Biochemist: Which surface does the binder cover on our target, the endoribonuclease YbeY from Rhodospirillales?

Structural biologist: It lies across several strands, their neighbouring loops and parts of the adjoining helices. Every structure and outcome here is computed, and none is measured.

Biochemist: The target sequence is MPLRIGIRIDHRPWRDAVADPRGLVRRAVRAALAVAPVPPAGSPEMAVLLADDTLLRQLNNDYRGLDKPTNVLSFTAGDPLLLGDVAIAYETTAAEAAAAGKPLADHLSHLVVHGTLHLLGYDHETTEDAAEMEPLEVRALAALGIADPYQEAA

The starting binder, a 74-residue minibinder, is MKFSKKERKKFRKFLREKIRLRFFDNERAMDHFIDIVEKNPDYVKEIFSKKDPTSKEAIKILQKHLPGFKAYSR

Backbone model:
Amino acid sequence: MPLRIGIRIDHRPWRDAVADPRGLVRRAVRAALAVAPVPPAGSPEMAVLLADDTLLRQLNNDYRGLDKPTNVLSFTAGDPLLLGDVAIAYETTAAEAAAAGKPLADHLSHLVVHGTLHLLGYDHETTEDAAEMEPLEVRALAALGIADPYQEAA
Amino acid sequence: MKFSKKERKKFRKFLREKIRLRFFDNERAMDHFIDIVEKNPDYVKEIFSKKDPTSKEAIKILQKHLPGFKAYSR
Repeated sequence: MPLRIGIRIDHRPWRDAVADPRGLVRRAVRAALAVAPVPPAGSPEMAVLLADDTLLRQLNNDYRGLDKPTNVLSFTAGDPLLLGDVAIAYETTAAEAAAAGKPLADHLSHLVVHGTLHLLGYDHETTEDAAEMEPLEVRALAALGIADPYQEAA
Repeated sequence: MKFSKKERKKFRKFLREKIRLRFFDNERAMDHFIDIVEKNPDYVKEIFSKKDPTSKEAIKILQKHLPGFKAYSR
């Protein structure tokens, strides 16, 4: 199925910190779609925005009522063909990757997989939802050569 | 149920200014979303009854009529 992915980089440090950020995003989205048990119908569309803490804090406040930074937001459009938007904040993502001792590219890939699965209707607010979503994330990341982010740190 | 040309132009401006999601920079995605909204006439009436809603107000109206329109964080 042809997937249309609109990718925007509104925060220049992404281009300096990650090699081929557009290619990384495309590979991560496709890995998430490949592990989903029910593929989207037709010719689905989605967008990914690589932005900053300023924008994501504003979106978090406007959509969720939480005036604080967040690393990723996913916005579902309520339609099987228009999956929605994933927005990712550079500063919070970079700080998390550094704190975890992992490459920024790997952490970005994880957040894109995570956000894409939300657009496909997966959640992990409950134990049952997490038991469904997290194995899909691990499988998608494994296909990208990225270690399981849910394993206990040594 | 179809928007007039004037209503469609007004709604595009509303989406860009108040909802501000980046996939609306893609004209095909914008048109697809407007087609979804056209199927919900109560939303059309409510959105055009407000002169200048804030982004929070606009988002609440959209979510009321499109319950699958949600925001998730990690």

Binder helix residue Ile59 rests on target Asp62 and Tyr63, and its terminal Arg74 on target Val72 and His114. Would Ile59→Met + Arg74→Gln make it better?

Structural biologist: Probably not; it looks worse. Met59 keeps only Tyr63, while Gln74 keeps His114 and hydrogen-bonds to target Asn71. Either mutation could be responsible.

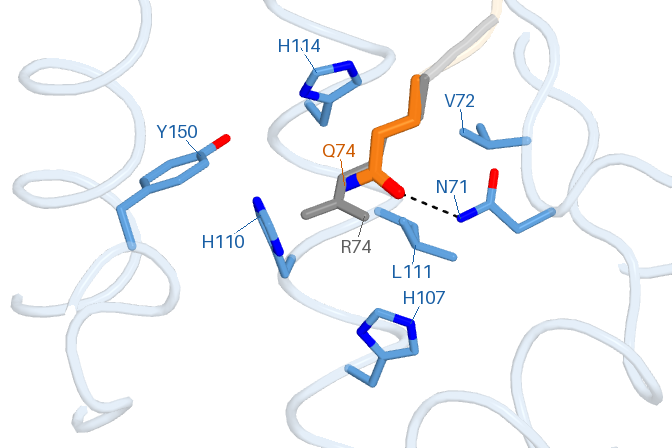
Arg74→Gln near target Asn71, Val72 and His114, with the old side chain gray, the new one orange and target residues blue. Only one of the repeated predictions is pictured each time, with dashes for its possible hydrogen bonds; only those that persist from model to model count as bonds in the text.

Biochemist: Binder helix residue His32 hydrogen-bonds to target Asp79 and touches Leu82. Does His32→Arg bind better or worse?

Structural biologist: Neither; the prediction is about the same. Arginine forms a salt bridge with Asp79 and adds target Leu81, perhaps just trading one adequate polar contact for another.

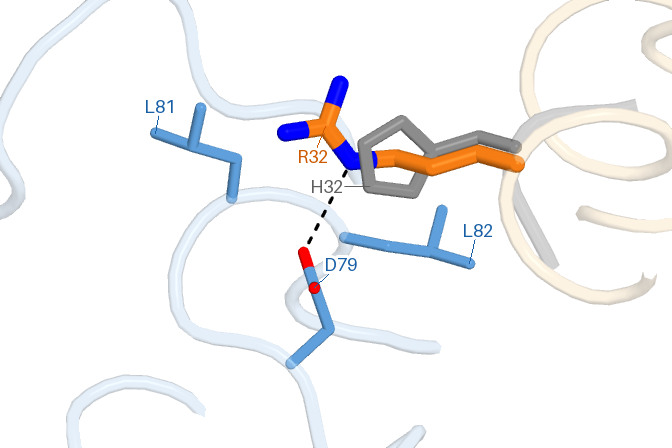
His32→Arg beside target Asp79, Leu81 and Leu82.

Biochemist: Binder helix residue Lys56 hydrogen-bonds to target Asn61 and lies against Asp62. Following Lys56→Glu, how does the mutant compare?

Structural biologist: It is predicted to bind comparably. Glutamate only grazes Asp62, so the lysine's contacts seem dispensable.

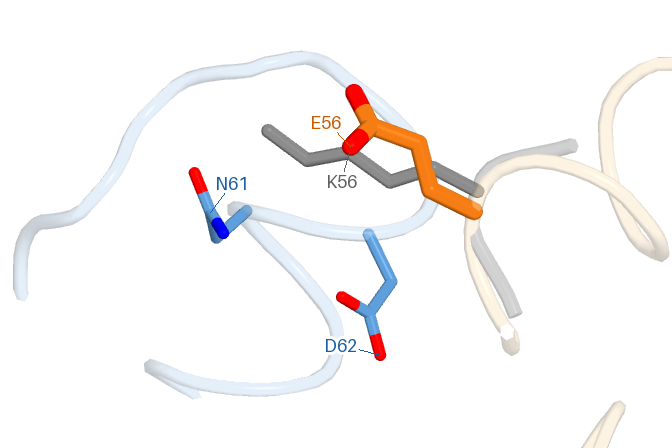
Lys56→Glu beside target Asn61 and Asp62.

Biochemist: Binder strand residue Tyr72 pairs with the backbone of target Ser74 and rests on Thr76 and His118. Before I order Ile59→Glu + Tyr72→Ser, does it hurt?

Structural biologist: Yes, predicted binding suffers greatly, and no reliable pose emerges. Placing an acid near target Asp62 and removing an aromatic ring are both plausible causes.

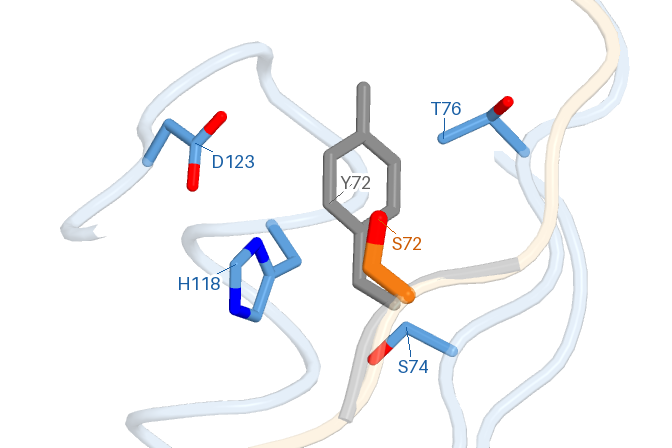
Tyr72→Ser with target Ser74, Thr76, His118 and Asp123.

Biochemist: Binder loop residue Leu21 sits against target Tyr63 and Phe75. Does Leu21→Phe reduce the hold?

Structural biologist: No, the modelled hold is essentially unaffected. Phenylalanine meets the same rings, suggesting that either hydrophobic side chain serves.

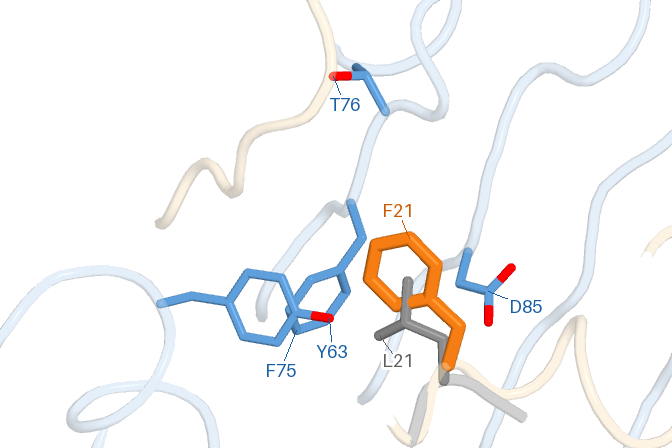
Leu21→Phe near target Tyr63 and Phe75.

Biochemist: Binder strand residue Lys70 hydrogen-bonds through its backbone to target Thr76. Is Lys70→Leu beneficial?

Structural biologist: No, it is predicted to be detrimental. Those bonds survive, so the contacts don't explain the loss.

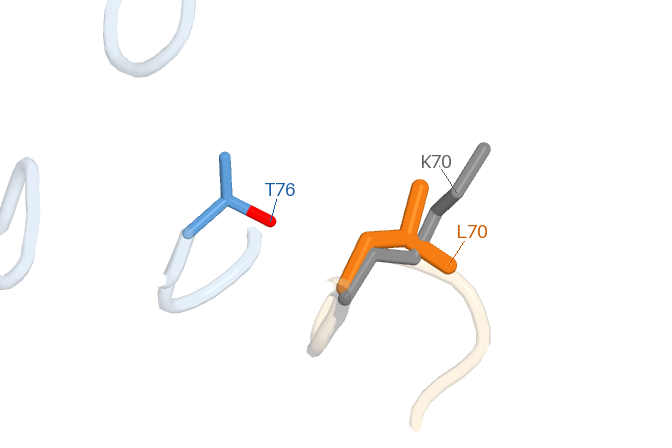
Lys70→Leu beside target Thr76.

Biochemist: Like Leu21, binder loop residue Phe69 leans on target Tyr63. Would Leu21→Lys + Phe69→Leu improve things?

Structural biologist: Probably not; it looks worse. Lys21 finds no stable partner, and Leu69 merely brushes target Thr76. Losing hydrophobic cover over Tyr63 from both positions may be the cost.

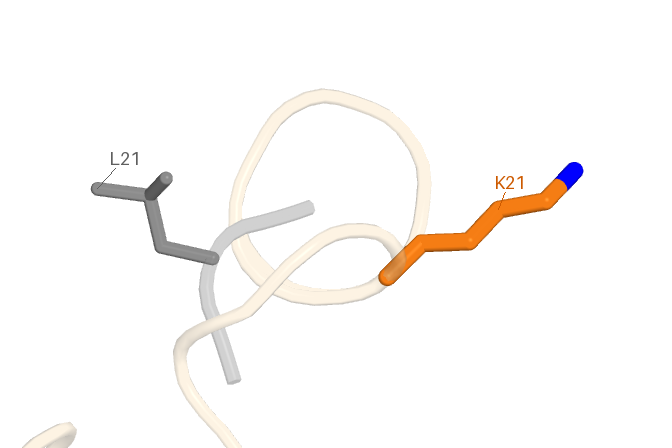
Leu21→Lys, with the old binder laid onto the new pose and no target residue close enough to draw.

Biochemist: Binder loop residue Asn26 grazes target Glu45, and Arg74 still lies on target Val72 and His114. Is Asn26→Ser + Arg74→Ser better or worse?

Structural biologist: Better; predicted binding improves greatly, making this the best design so far, and both mutations carry forward. Ser26 hydrogen-bonds to Glu45 and binder Ser74 to target Asn71, while binder Arg28 and Ser73 gain bonds to target Ser43 and His118. Small polar groups may fit better, but I can't divide the credit. The earlier Gln74 also reached Asn71, so that bond alone guarantees nothing.

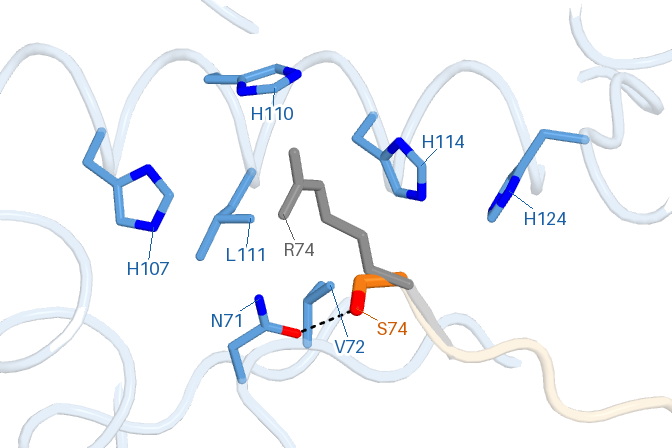
Arg74→Ser near target Asn71, Val72, His114 and His124.

Biochemist: Binder Lys56 still contacts target Asn61 and Asp62, and Tyr72 lies on target Thr76, His118 and Asp123. How does Lys56→Pro + Tyr72→Phe compare with the best design so far?

Structural biologist: It is expected to bind worse. Phe72 preserves the contacts, while Pro56 keeps only Asp62. Glutamate lost Asn61 harmlessly, so I suspect proline's effect on the helix or the missing tyrosine hydroxyl.

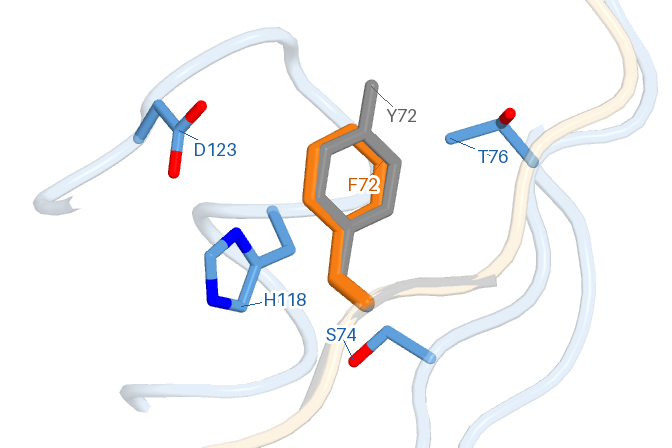
Tyr72→Phe near target Ser74, Thr76, His118 and Asp123.

Biochemist: Binder loop residue Asp25 forms a salt bridge with target Arg8. Does Asp25→Arg hurt?

Structural biologist: Yes, computed binding suffers badly. Arg25 lies against Arg8, probably replacing attraction with repulsion.

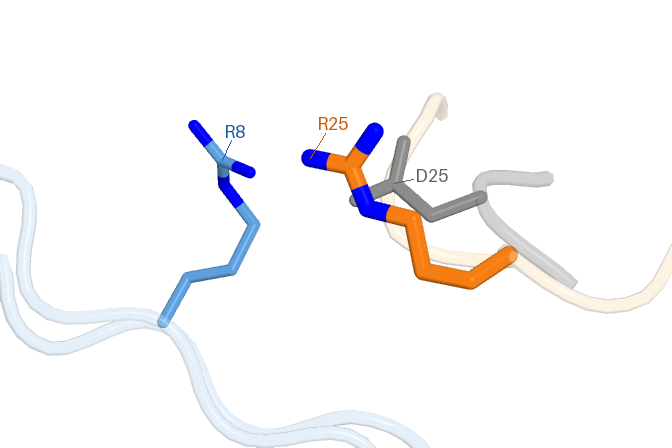
Asp25→Arg beside target Arg8.

Biochemist: Binder helix residue Gln63 skims target Tyr63, and Phe69 now covers target Tyr63 and Ala77. Does Gln63→Glu + Phe69→Val weaken the hold?

Structural biologist: Yes, the predicted hold is greatly reduced. Glu63 remains marginal, and Val69 keeps only Ala77. Valine may be too short to cover the tyrosine, though the added charge could also matter.

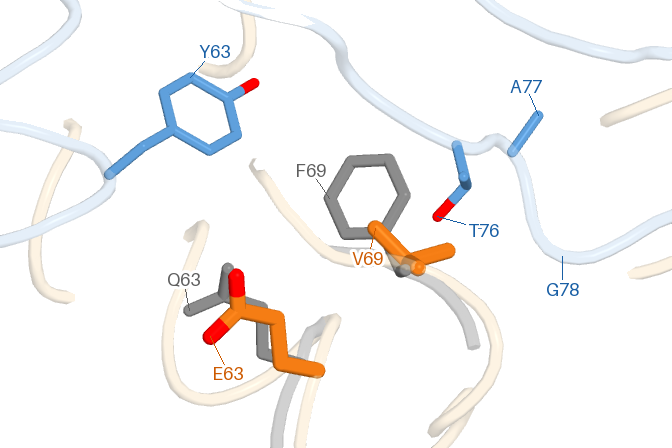
Phe69→Val and Gln63→Glu near target Tyr63, Thr76 and Ala77.

Biochemist: Binder Leu21 now touches target Phe75 and Asp85, and its strand residue Ala71 nestles against target Tyr63, Arg64 and Phe75. Is Leu21→Ile + Ala71→Tyr beneficial?

Structural biologist: No, it is predicted to be strongly detrimental. Ile21 touches Tyr63 and Phe75, and Tyr71 keeps alanine's neighbours, but binder Phe23 and Ser73 lose hydrogen bonds to Asp85 and Arg64, respectively. The ring may crowd this space, although isoleucine's branching could contribute.

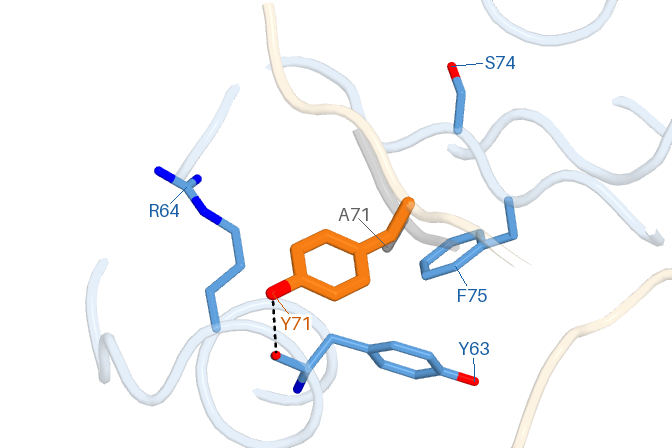
Ala71→Tyr among target Tyr63, Arg64, Ser74 and Phe75.

Biochemist: Binder helix residue Phe48 has no lasting target contact. Would Phe48→Ser make the binder better?

Structural biologist: Probably, yes. It carries forward into a new best design so far. Ser48 also stays off the target, while binder Phe23 gains contact with target Leu82. Any effect is presumably indirect, and the contacts don't establish why.

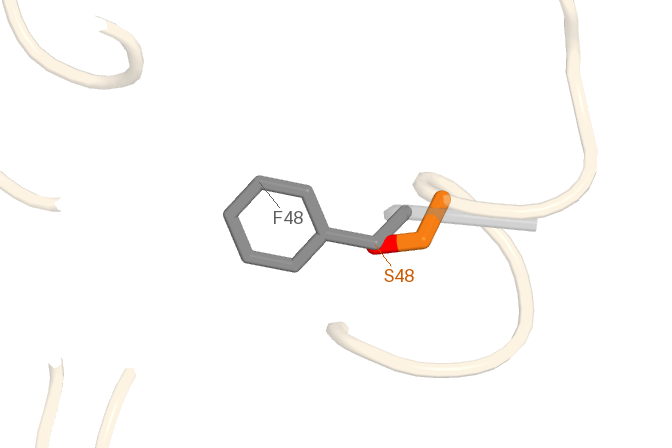
Phe48→Ser, with no target residue close enough to draw.

Biochemist: Binder loop residue Arg20 now only brushes target Leu55, Gln58 and Asp62, and the backbone of Ser73 bonds to target His118. Is Arg20→Leu + Ser73→Gly better or worse?

Structural biologist: Worse; predicted binding drops. Leu20 has no consistent partner, Gly73 makes only glancing contacts, and binder Arg22 loses its backbone bond to target Asp85. Lost charge or added flexibility could be responsible.

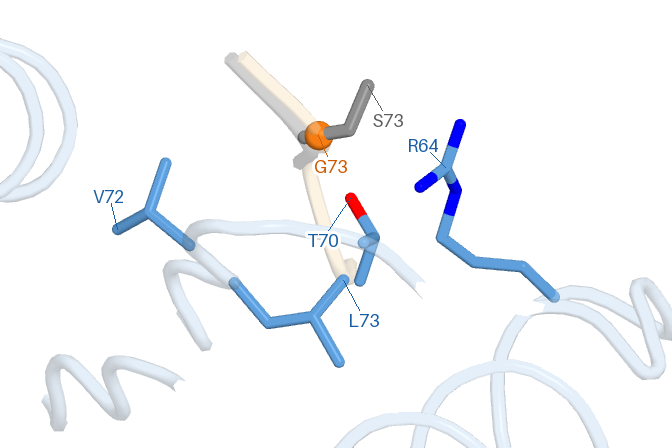
Ser73→Gly near target Arg64, Thr70, Val72 and Leu73.

Biochemist: Following Leu21→Gly, at the position touching target Phe75 and Asp85, how does the mutant compare?

Structural biologist: It is predicted to bind far worse. Glycine hardly reaches them, and binder Ile19 loses its backbone bond to target Tyr63. The leucine probably both fills space and steadies the loop.

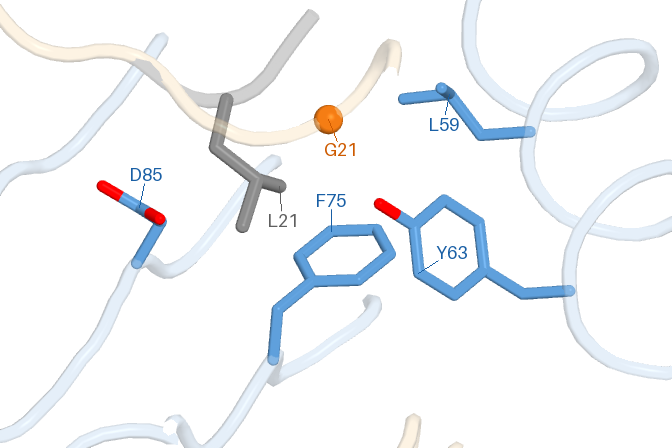
Leu21→Gly near target Leu59, Tyr63, Phe75 and Asp85.

Biochemist: Binder Arg20 skims the target helix, and its loop residue Asn40 has no steady partner. Does Arg20→Leu + Asn40→Tyr hurt?

Structural biologist: Yes, modelled binding suffers. Leu20 grazes target Gln58, Leu59 and Asp62, and Tyr40 stays off the target. Both Leu20 mutants fare worse, hinting that positive charge near Asp62 helps, but neither isolates it.

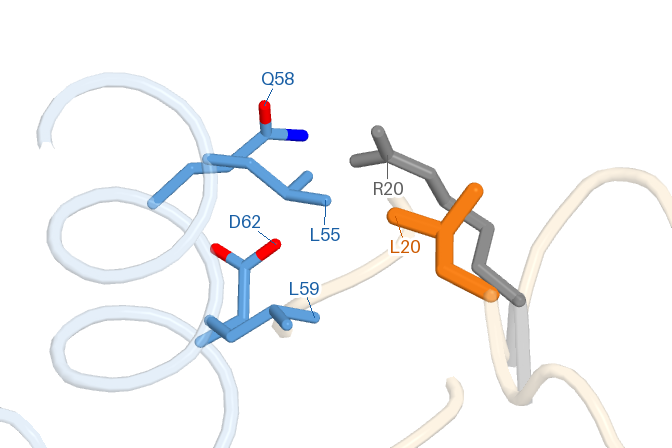
Arg20→Leu near target Leu55, Gln58, Leu59 and Asp62.

Biochemist: With binder Leu21 on target Phe75 and Asp25 paired with target Arg8, does Leu21→Gly + Asp25→Arg reduce the hold?

Structural biologist: Yes, the expected hold is greatly reduced. Gly21 loses stable contact, and Arg25 faces Arg8. The likely penalties seen separately, lost packing and repulsion, now coincide.

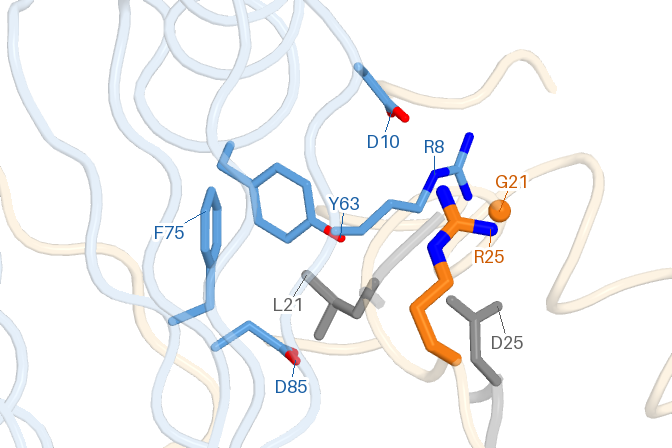
Asp25→Arg and Leu21→Gly with target Arg8, Tyr63, Phe75 and Asp85.

Biochemist: Binder loop residue Arg22 touches target Leu49 and the like-charged Arg8, and its backbone bonds to target Asp85. Is Arg22→Pro beneficial?

Structural biologist: No, it is detrimental in the prediction. Proline touches Leu49 and Asp85 but has no backbone amide hydrogen to donate. Losing that bond may outweigh any relief from repulsion.

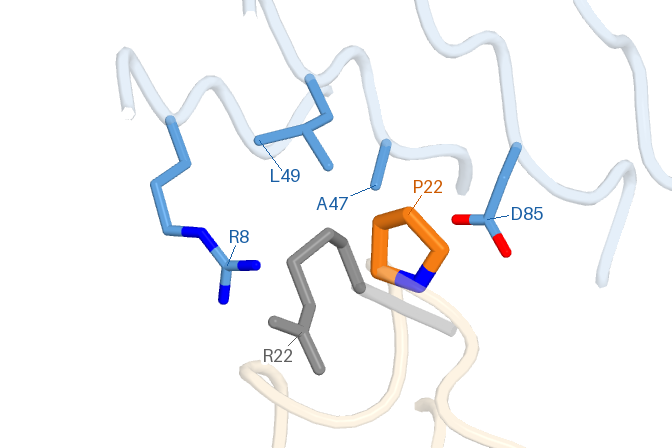
Arg22→Pro near target Arg8, Leu49 and Asp85.

Biochemist: Binder Ser73 still bonds through its backbone to target His118. Would Ser73→Asp improve binding?

Structural biologist: Probably not; it looks unchanged. Aspartate keeps that bond and adds a salt bridge with target Arg64, perhaps offset by the cost of shedding water.

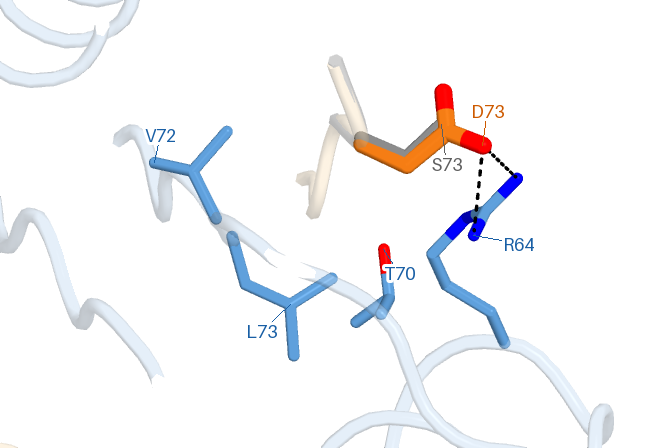
Ser73→Asp near target Arg64, Thr70, Val72 and Leu73.

Biochemist: Which design is best overall?

Structural biologist: The one carrying Asn26→Ser + Phe48→Ser + Arg74→Ser. It is predicted to bind far better than the start, with a confidently modelled interface.

Its sequence is MKFSKKERKKFRKFLREKIRLRFFDSERAMDHFIDIVEKNPDYVKEISSKKDPTSKEAIKILQKHLPGFKAYSS

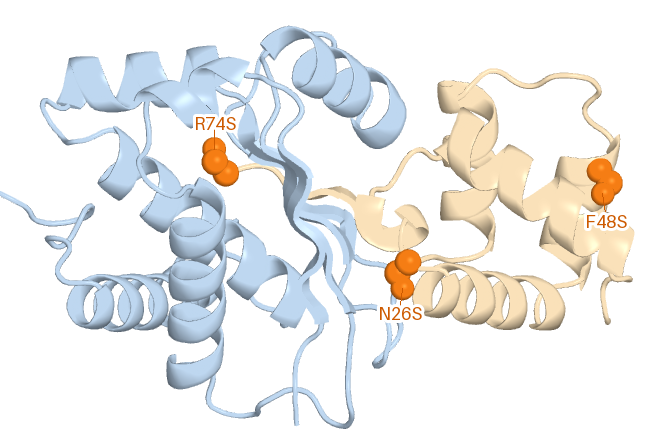
The final complex, with the target pale blue, the binder pale orange and side chains that differ from the start as orange spheres.

Biochemist: What does this target want from a binder?

Structural biologist: The predictions favor leucine or phenylalanine at binder position 21 against target Phe75, an acid at 25 facing target Arg8, and backbone hydrogen bonds from 22 and 23 to target Asp85. Binder residues 70 to 72 pair as a strand with target Ser74 to Thr76, with lysine preferred to leucine at 70.

From combined mutations, they more tentatively favor Ile59 and Phe69 over target Tyr63, a small residue at 71, tyrosine at 72, arginine at 20, and serines at 26 and 74 reaching target Glu45 and Asn71. Away from the interface, serine is preferred to phenylalanine at 48.

They argue against glycine at 21, proline at 22 and arginine at 25. New salt bridges at 32 and 73 bring no predicted gain, so preserving the hydrophobic packing, backbone bonds and Arg8 pairing comes first.